# Antibody variants against the agiA carrier domain

The target was the carrier domain of the nonribosomal peptide synthetase agiA from Aspergillus flavus.

Target sequence: PSPGTLEATLASYWGTILGIDQEVISLETPFSHLGGDSVRAISLLALLRRNNFQLNLTDLGSFSTIRSQAFRILCDV

Starting antibody Fv: VH: QVQLVQSGAEVKKPGASVKVSCKAFGYTFTNYAMHWVRQAPGQGLEWVGWIILRKGVTKYAQKFQGRVTMTRDTSISTAYMELSRLRSDDTAVYYCARDDVRTTPPYLDVWGQGTMVTVSS VL: DIQMTQSPSSVSASVGDRVTIACRASQDISNYLNWYQQRPGKAPQLLIYAASTLQSGVPSRFSGSGSGTDFTLTINSLQPEDFATYYCQQLDYSLSTFGGGTKLEIK

The two are predicted to dock like this:
Amino acid sequence: PSPGTLEATLASYWGTILGIDQEVISLETPFSHLGGDSVRAISLLALLRRNNFQLNLTDLGSFSTIRSQAFRILCDV
Amino acid sequence: QVQLVQSGAEVKKPGASVKVSCKAFGYTFTNYAMHWVRQAPGQGLEWVGWIILRKGVTKYAQKFQGRVTMTRDTSISTAYMELSRLRSDDTAVYYCARDDVRTTPPYLDVWGQGTMVTVSS
Amino acid sequence: DIQMTQSPSSVSASVGDRVTIACRASQDISNYLNWYQQRPGKAPQLLIYAASTLQSGVPSRFSGSGSGTDFTLTINSLQPEDFATYYCQQLDYSLSTFGGGTKLEIK
């Protein structure tokens, strides 16, 4: 499957959590640079889990951009 | 001992295809992505693409999109790169190199010995 | 795609010299920059990853610096085994681009 499809889905979730237009979110910008804090990170994780994406809190810290989160989800390790 | 062992040299005519293999030893194959990098004689390194070995997801450099296919067989810890519609400027040594997907940022710590592919009429 | 410009393309130096090799990215790549050494007829070997982190087993005379667009590999007190070609690589979770290489030759 195309990484752009998963990346578009993640951009939608980030937009919802951060309160910004998903169309302007760069795939390379860290969550924290867009106003993401620990509360919003927990909310993002909850949204991901509800949609059956396997990502834990340590992963959010290490893979902090949409591009890197998509890659980590696709690795399934 | 961690190592990547590639298939032997290939001589092909223009228009043909080639499939190079890369067998992994000494580590858990599916915790890695495999990259393919080529080097024409006397030239620099050129990235071809990667494959996530657990799921088979691929990403290719635009130049190779439509001509390259990367696959793997996890039961024998082997990655493959197939390049089709060969032309003389595809003559190069083709390397495989591993990327631990559990770590960030990414880097290629172990490389195969290289496979020479010669395309001549 | 990101372009990686490496300079100089070649350099002549003597054993004991200090050599600096530059790598410039066409856009901000943060610290997603690796350095490799390639001896004639051999596969590349990783020297430095994340712009400045030495790979295990690499001598301390090698160092990397930079972030964003401008990166430097420095080799202090050259040894005979250091005469090789050096490549920078931008590598992120999508695409990758190598610099054109710098051939380090004995003077």

Every structure and every change in binding described here was predicted by computer, and none was measured.

## The binding loops of the heavy and light chains

The first trial made two swaps in CDR-H2, heavy I52V and V57T (numbered sequentially along each chain), and the calculation disfavored them. Valine shortened one hydrophobic side chain, while threonine put a hydroxyl on the other. Neither this variant nor the starting design could be placed reliably on the target, so no contact explained the difference. The starting design remained the parent, meaning the best design so far and the base for the next trial.

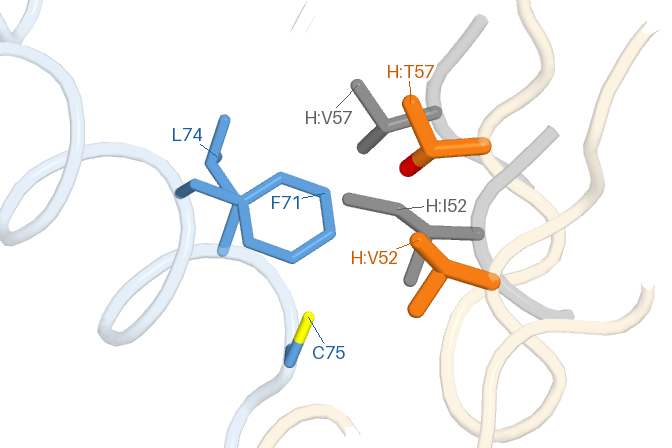
Heavy I52V and V57T are shown with target Phe71, Leu74 and Cys75, with old side chains in gray, new ones in orange and target residues in blue. Each close-up shows one of several predicted models, with close polar atoms joined by dashes; only those that persist from model to model count as bonds in the text.

Trial 2, heavy V101L in CDR-H3, was predicted to weaken binding. Leucine kept the position hydrophobic, but added a carbon and moved the branch away from the backbone. Size or shape may therefore have mattered, although the model offered no dependable arrangement in which to check.

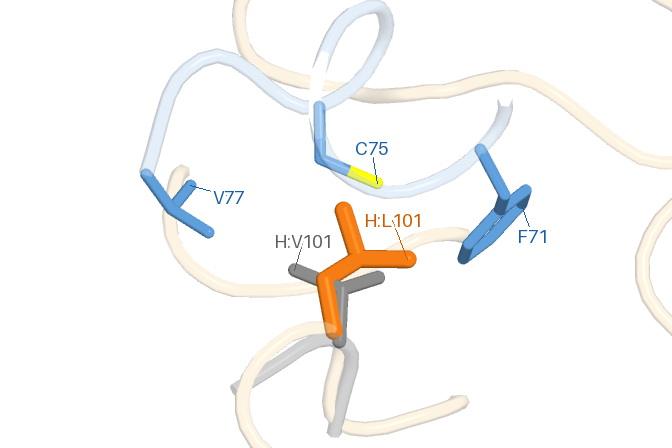
Heavy V101L appears alongside target Phe71, Cys75 and Val77.

In trial 3, heavy V57A was paired with light Y93V, a combination the calculation disfavored. Both swaps removed bulk, and the second took an aromatic ring out of CDR-L3. With the antibody's placement still uncertain and two residues changed together, neither could be singled out.

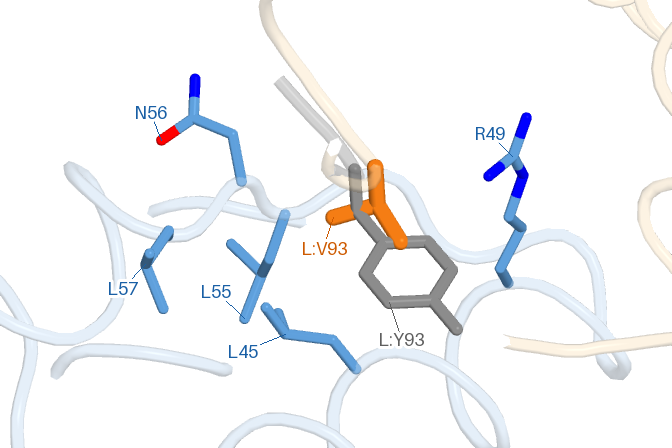
Light Y93V is shown with target Leu45, Arg49, Leu55, Asn56 and Leu57, with the old binder laid onto the new pose.

Weaker binding was also predicted for trial 4, heavy W50Y with V57P. Tyrosine offered a smaller ring system than tryptophan, and proline restricted the backbone of CDR-H2. Either might have altered the surface of the loop, but the modelled complex was too uncertain to say.

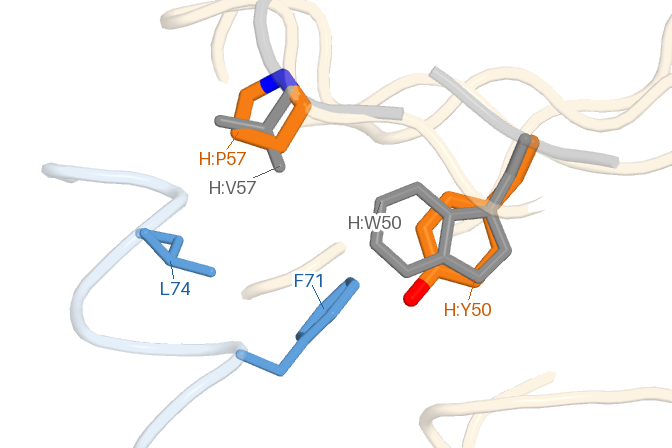
Heavy W50Y and V57P are drawn with target Phe71 and Leu74.

Trial 5 made a single swap, light Y93W, and the calculation disfavored it. The position stayed aromatic, but the side chain grew and lost its hydroxyl. There were no trustworthy contacts to compare, so the result suggested only that the two aromatic residues were not interchangeable here.

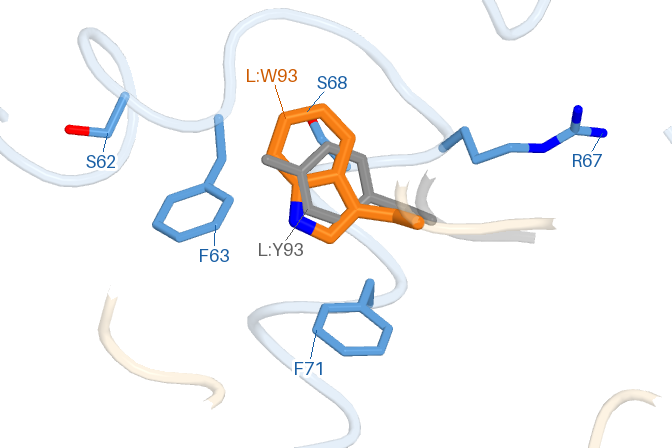
Light Y93W is shown among target Ser62, Phe63, Arg67, Ser68 and Phe71.

Heavy I52Q and R54K came together in trial 6 and were predicted to weaken binding. One replaced a hydrocarbon side chain with a polar amide, and the other exchanged one positively charged residue for another. The antibody again had no settled position, and this trial alone could not separate the two effects.

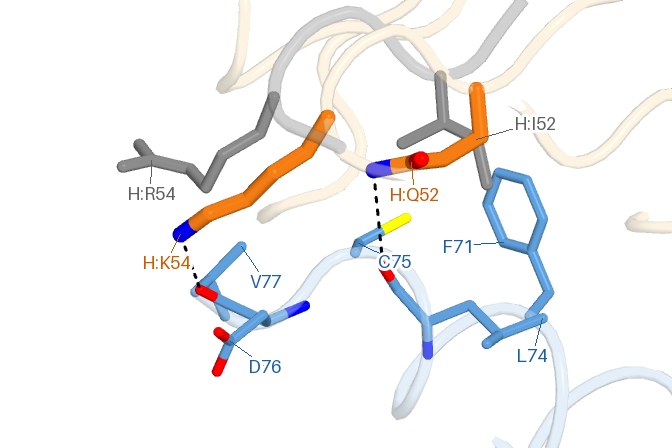
Heavy I52Q and R54K appear with target Phe71, Leu74, Cys75, Asp76 and Val77.

Trial 7 combined heavy K55R with heavy R102D, and the pair was disfavored by the calculation. The first swap preserved a positive charge in CDR-H2, while the second reversed one in CDR-H3. The reversal was the larger chemical change, but no reliable contacts tied it to the outcome.

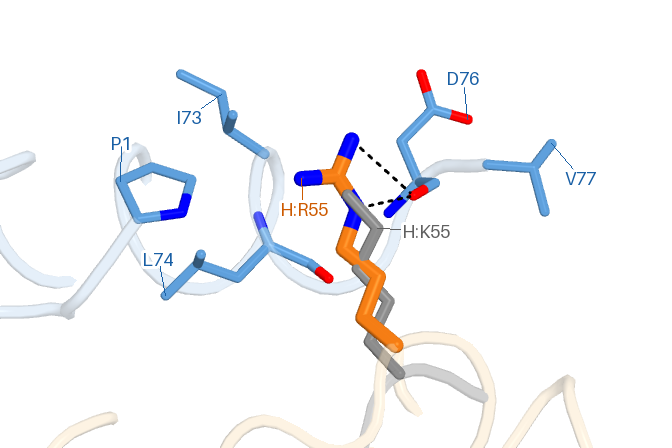
Heavy K55R is drawn with target Pro1, Ile73, Leu74, Asp76 and Val77.

For trial 8, light D92G with Y93K, the prediction was weaker binding. Together these swaps made CDR-L3 more positive, removed a ring and allowed the backbone more freedom. How the loop met the target remained unresolved, and the starting design was still the parent.

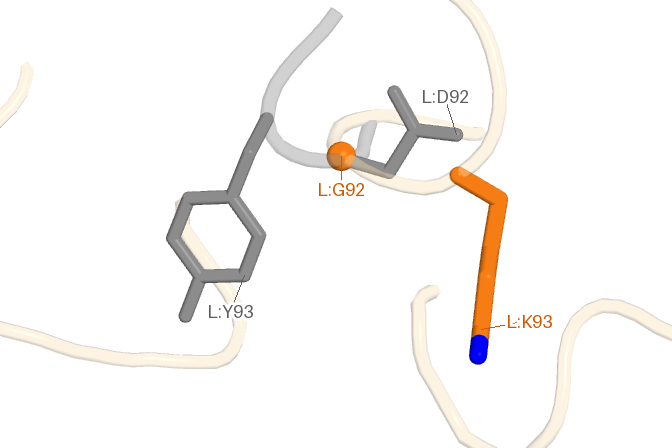
Light D92G and Y93K are shown with the old binder laid onto the new pose and no target residue near enough to draw.

## Around the target's C-terminal end

Trial 9 made heavy R54K on its own, and this was predicted to strengthen binding. Where the parent had lacked a credible placement, the variant had one, with heavy Lys54 hydrogen bonded to the backbone of target Asp76. Lysine's compact amino group may have fitted against this terminal loop more easily than arginine's broad, flat guanidinium group.

The result also clarified trial 6. Those two variants differed only at heavy position 52, which pointed to glutamine as the liability in that pair. Heavy R54K was carried forward in the new parent.

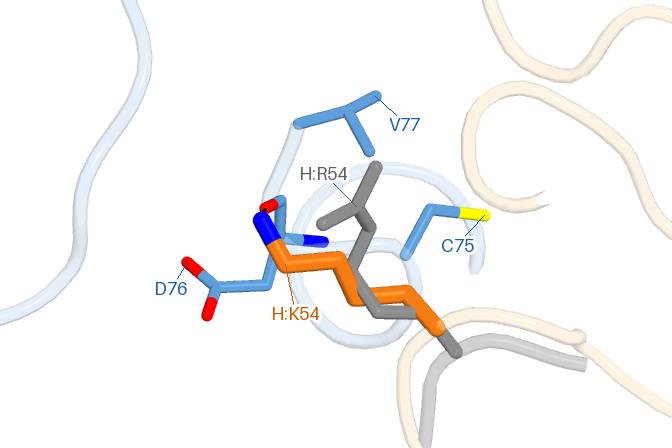
Heavy R54K is shown beside target Cys75, Asp76 and Val77.

Next came heavy I52L, in trial 10, and the calculation disfavored it. In the parent, heavy Ile52 rested against target Phe71, Leu74 and Cys75, a hydrophobic patch on a helix. With leucine, the model no longer placed the antibody with confidence. The two residues are the same size and differ in branching, so the fit in this parent appeared sensitive to shape.

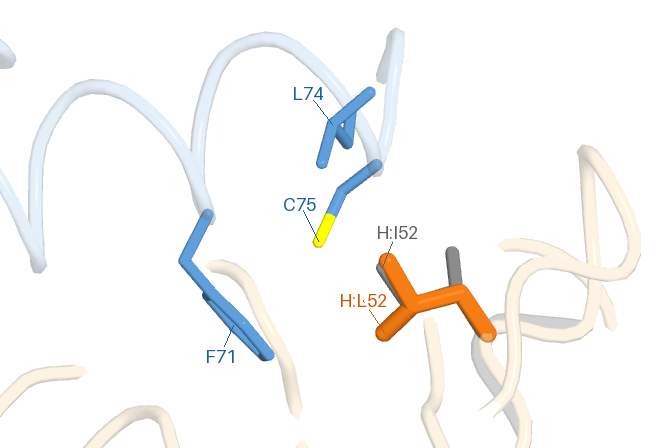
Heavy I52L appears with target Phe71, Leu74 and Cys75.

Trial 11, heavy N31M in CDR-H1, left predicted binding essentially unchanged. Heavy Asn31 had only grazed target Val77, whereas methionine packed against it. A flexible hydrophobic side chain is a reasonable partner for valine, but contact with the last residue of the target chain may have been worth little. The parent kept its asparagine.

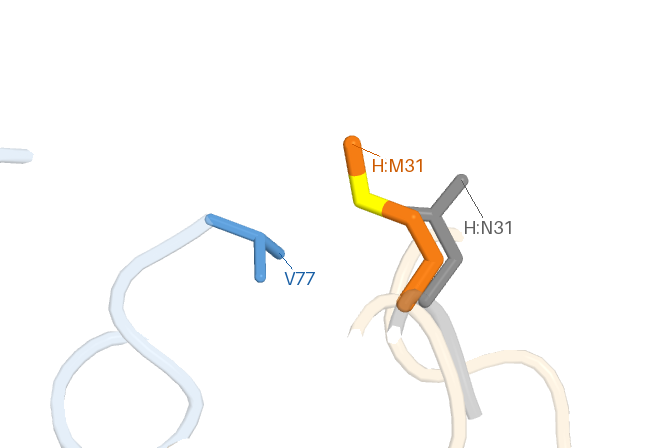
Heavy N31M is drawn next to target Val77.

In trial 12, heavy N31F and K55Y together were predicted to weaken binding greatly. The parent had a glancing contact between heavy Asn31 and target Val77, and heavy Lys55 lay against target Asp76. The variant had no reliable placement at all. Removing a positive charge beside an aspartate was one plausible cause and crowding by two new rings was another, but neither swap was tested alone.

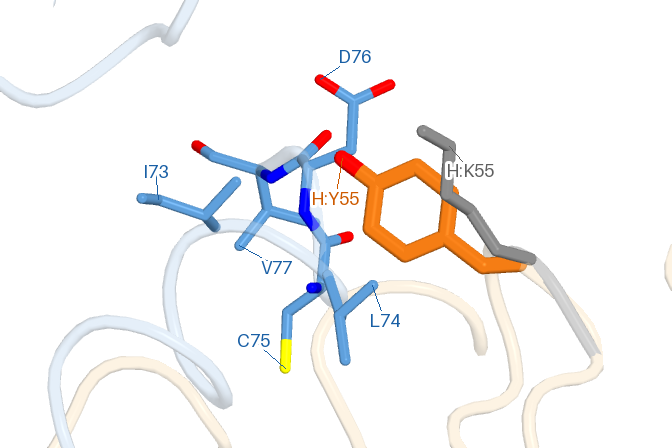
Heavy K55Y is shown with target Ile73, Leu74, Cys75, Asp76 and Val77, with the variant laid onto the earlier design's pose.

## CDR-H3 and the helical face around target Phe71

Trial 13 introduced heavy D99Q, which the calculation strongly favored. The local contacts did little to explain so large a gain, since aspartate and glutamine each only brushed target Phe71. Elsewhere, heavy Val57 came to rest against target Pro3.

One possible reading was that a negative charge had been costly beside a hydrophobic patch, because charged groups pay a penalty when they lose their surrounding water. A neutral amide could have eased that cost or let the loop settle differently. This variant became the parent, now carrying heavy R54K and D99Q.

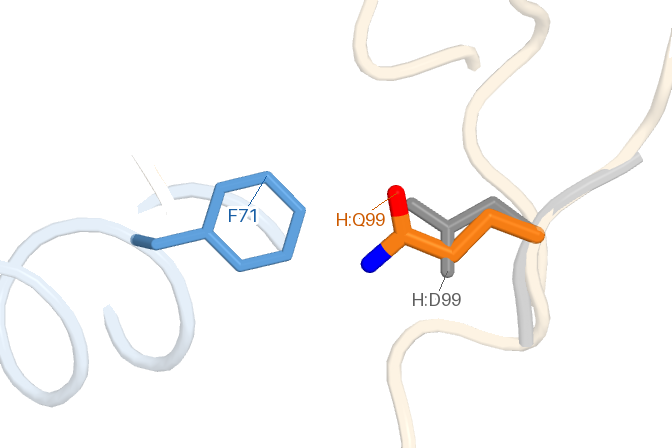
Heavy D99Q is shown with target Phe71.

With heavy R102L, in trial 14, predicted binding stayed about the same. Heavy Arg102 had made marginal contact with target Phe63, Arg72 and Val77. Leucine lost touch with the phenylalanine but sat more firmly against the other two. The positive charge thus seemed dispensable, yet closer packing brought no clear advantage, and the swap was not kept.

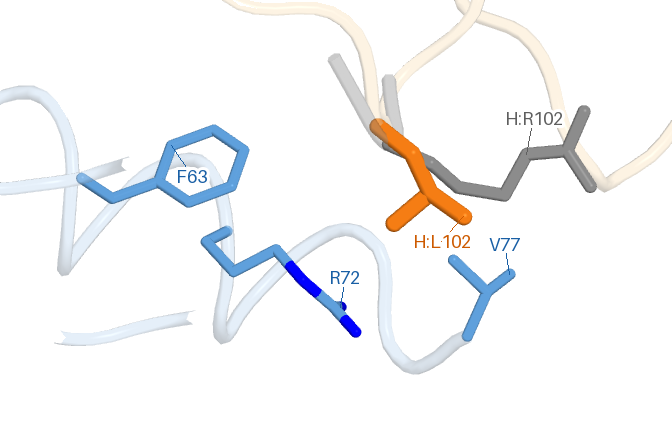
Heavy R102L appears among target Phe63, Arg72 and Val77.

Trial 15 changed the same position with heavy R102S, and binding was predicted to weaken. Serine retained only a faint contact with target Phe63 and no longer reached target Arg72 or Val77. New packing between heavy Lys54 and target Cys75 did not make up the difference. Taken with the leucine result, this suggested that reach mattered more than positive charge at heavy position 102.

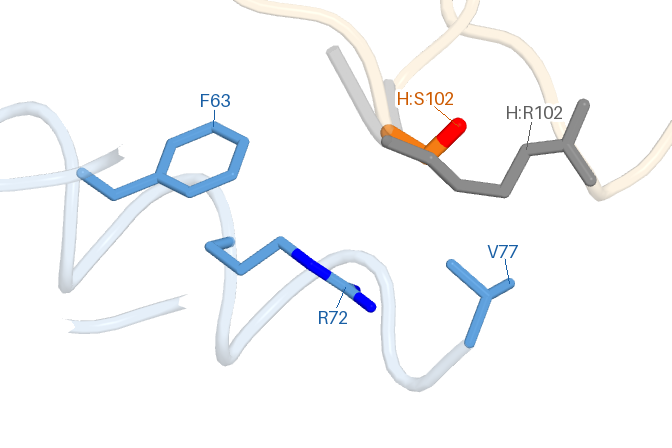
Heavy R102S is drawn with target Phe63, Arg72 and Val77.

Heavy V101N, the swap in trial 16, was disfavored by the calculation. Valine had nestled against both target Phe71 and Cys75, while asparagine kept only the cysteine contact. A polar amide was probably a poor match for this hydrophobic surface. Since leucine had also been disfavored in the starting design, the position seemed to prefer a side chain that was compact as well as nonpolar.

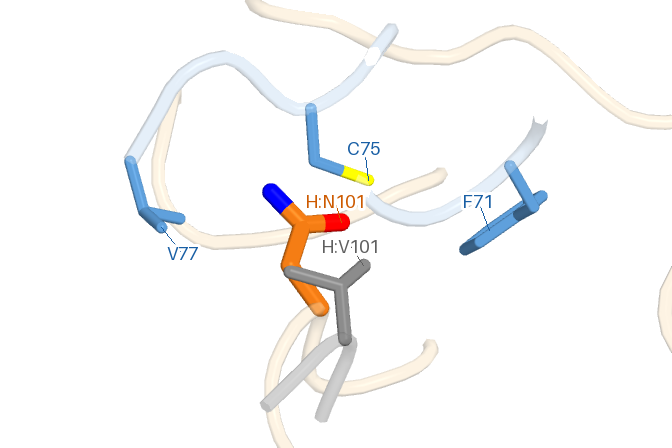
Heavy V101N is shown beside target Phe71, Cys75 and Val77.

Trial 17 joined heavy Q99W to V101G, and much weaker binding was predicted. In the parent, heavy Gln99 skimmed target Phe71 and heavy Val101 pressed against target Phe71 and Cys75. After the swaps, the complex was too uncertain to read. Tryptophan may have crowded the site, or glycine may have removed packing and loosened the loop, and their shares could not be separated.

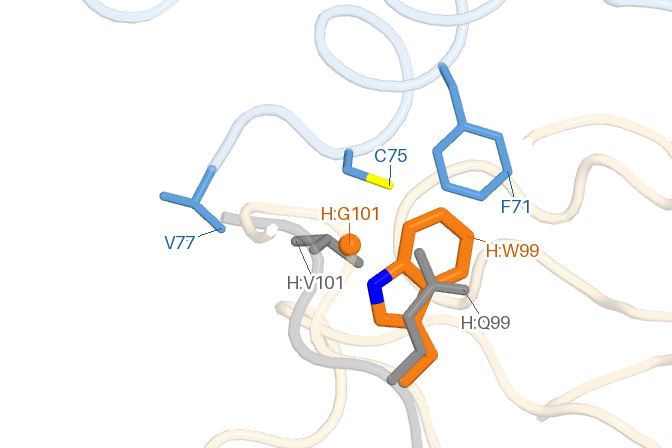
Heavy Q99W and V101G appear with target Phe71, Cys75 and Val77.

In trial 18, heavy I52L was combined with heavy T104A, and the pair was predicted to strengthen binding. Both positions kept their partners: heavy Leu52 lay against target Phe71, Leu74 and Cys75, and heavy Ala104 against target Ser62 and Phe63. Elsewhere, heavy Val57 lost its contact with target Pro3, and heavy Lys59 was no longer close to target Arg67. Relief of repulsion between those two positive charges may have contributed.

Heavy I52L alone had been disfavored in trial 10, but that parent still had heavy Asp99, and heavy T104A was never tried separately. The gain therefore belonged to the pair in this setting, and both swaps were kept.

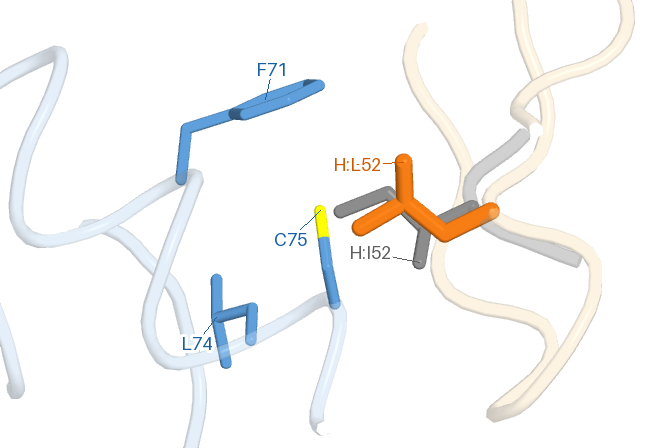
Heavy I52L is drawn with target Phe71, Leu74 and Cys75.

## The interface as a whole

The best design in this ranked series carried heavy I52L, R54K, D99Q and T104A, with the light chain unchanged. The calculation strongly favored it over the starting design, although confidence in its predicted interface was only moderate.

Final antibody Fv: VH: QVQLVQSGAEVKKPGASVKVSCKAFGYTFTNYAMHWVRQAPGQGLEWVGWILLKKGVTKYAQKFQGRVTMTRDTSISTAYMELSRLRSDDTAVYYCARQDVRTAPPYLDVWGQGTMVTVSS VL: DIQMTQSPSSVSASVGDRVTIACRASQDISNYLNWYQQRPGKAPQLLIYAASTLQSGVPSRFSGSGSGTDFTLTINSLQPEDFATYYCQQLDYSLSTFGGGTKLEIK

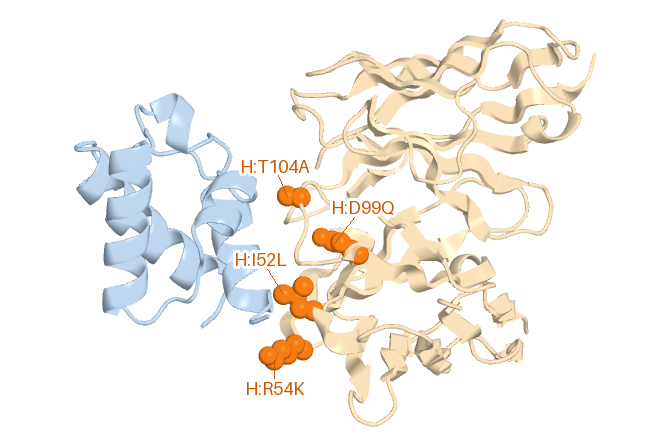
The whole final complex is shown with the target in pale blue, the binder in pale orange and the side chains that differ from the start as orange spheres.

So what did this target want from a binder? At the center, the predictions favored hydrophobic cover for the helix bearing target Phe71, Leu74 and Cys75. Heavy Trp50, Leu52 and Val101 all met target Phe71, as did light Tyr93. Valine was preferred at heavy position 101 over a longer or a polar side chain. Heavy position 52 called for a branched hydrophobic residue, with the choice between isoleucine and leucine apparently depending on the surrounding sequence.

At the target's C-terminal end, the favored design used two lysines. Heavy Lys54, preferred over arginine, hydrogen bonded to the backbone of target Asp76, and heavy Lys55 formed a salt bridge with its side chain. On the other flank, heavy Ala104 lay against target Ser62 and Phe63, while light Tyr93 spread across target Phe63, Arg67 and Ser68, and light Ser94 also met that arginine. Light Asp92 remained near target Glu28, a possible repulsion that no trial isolated.

The predictions also favored neutral glutamine over aspartate at heavy position 99, and arginine or leucine over serine at heavy position 102. They argued against polar amides at heavy positions 52 and 101, and against enlarging light Tyr93 to tryptophan. The largest predicted losses came from paired swaps that added aromatic bulk while removing heavy Lys55 or Val101, so the calculations favored keeping that charge and that compact hydrophobic contact in place.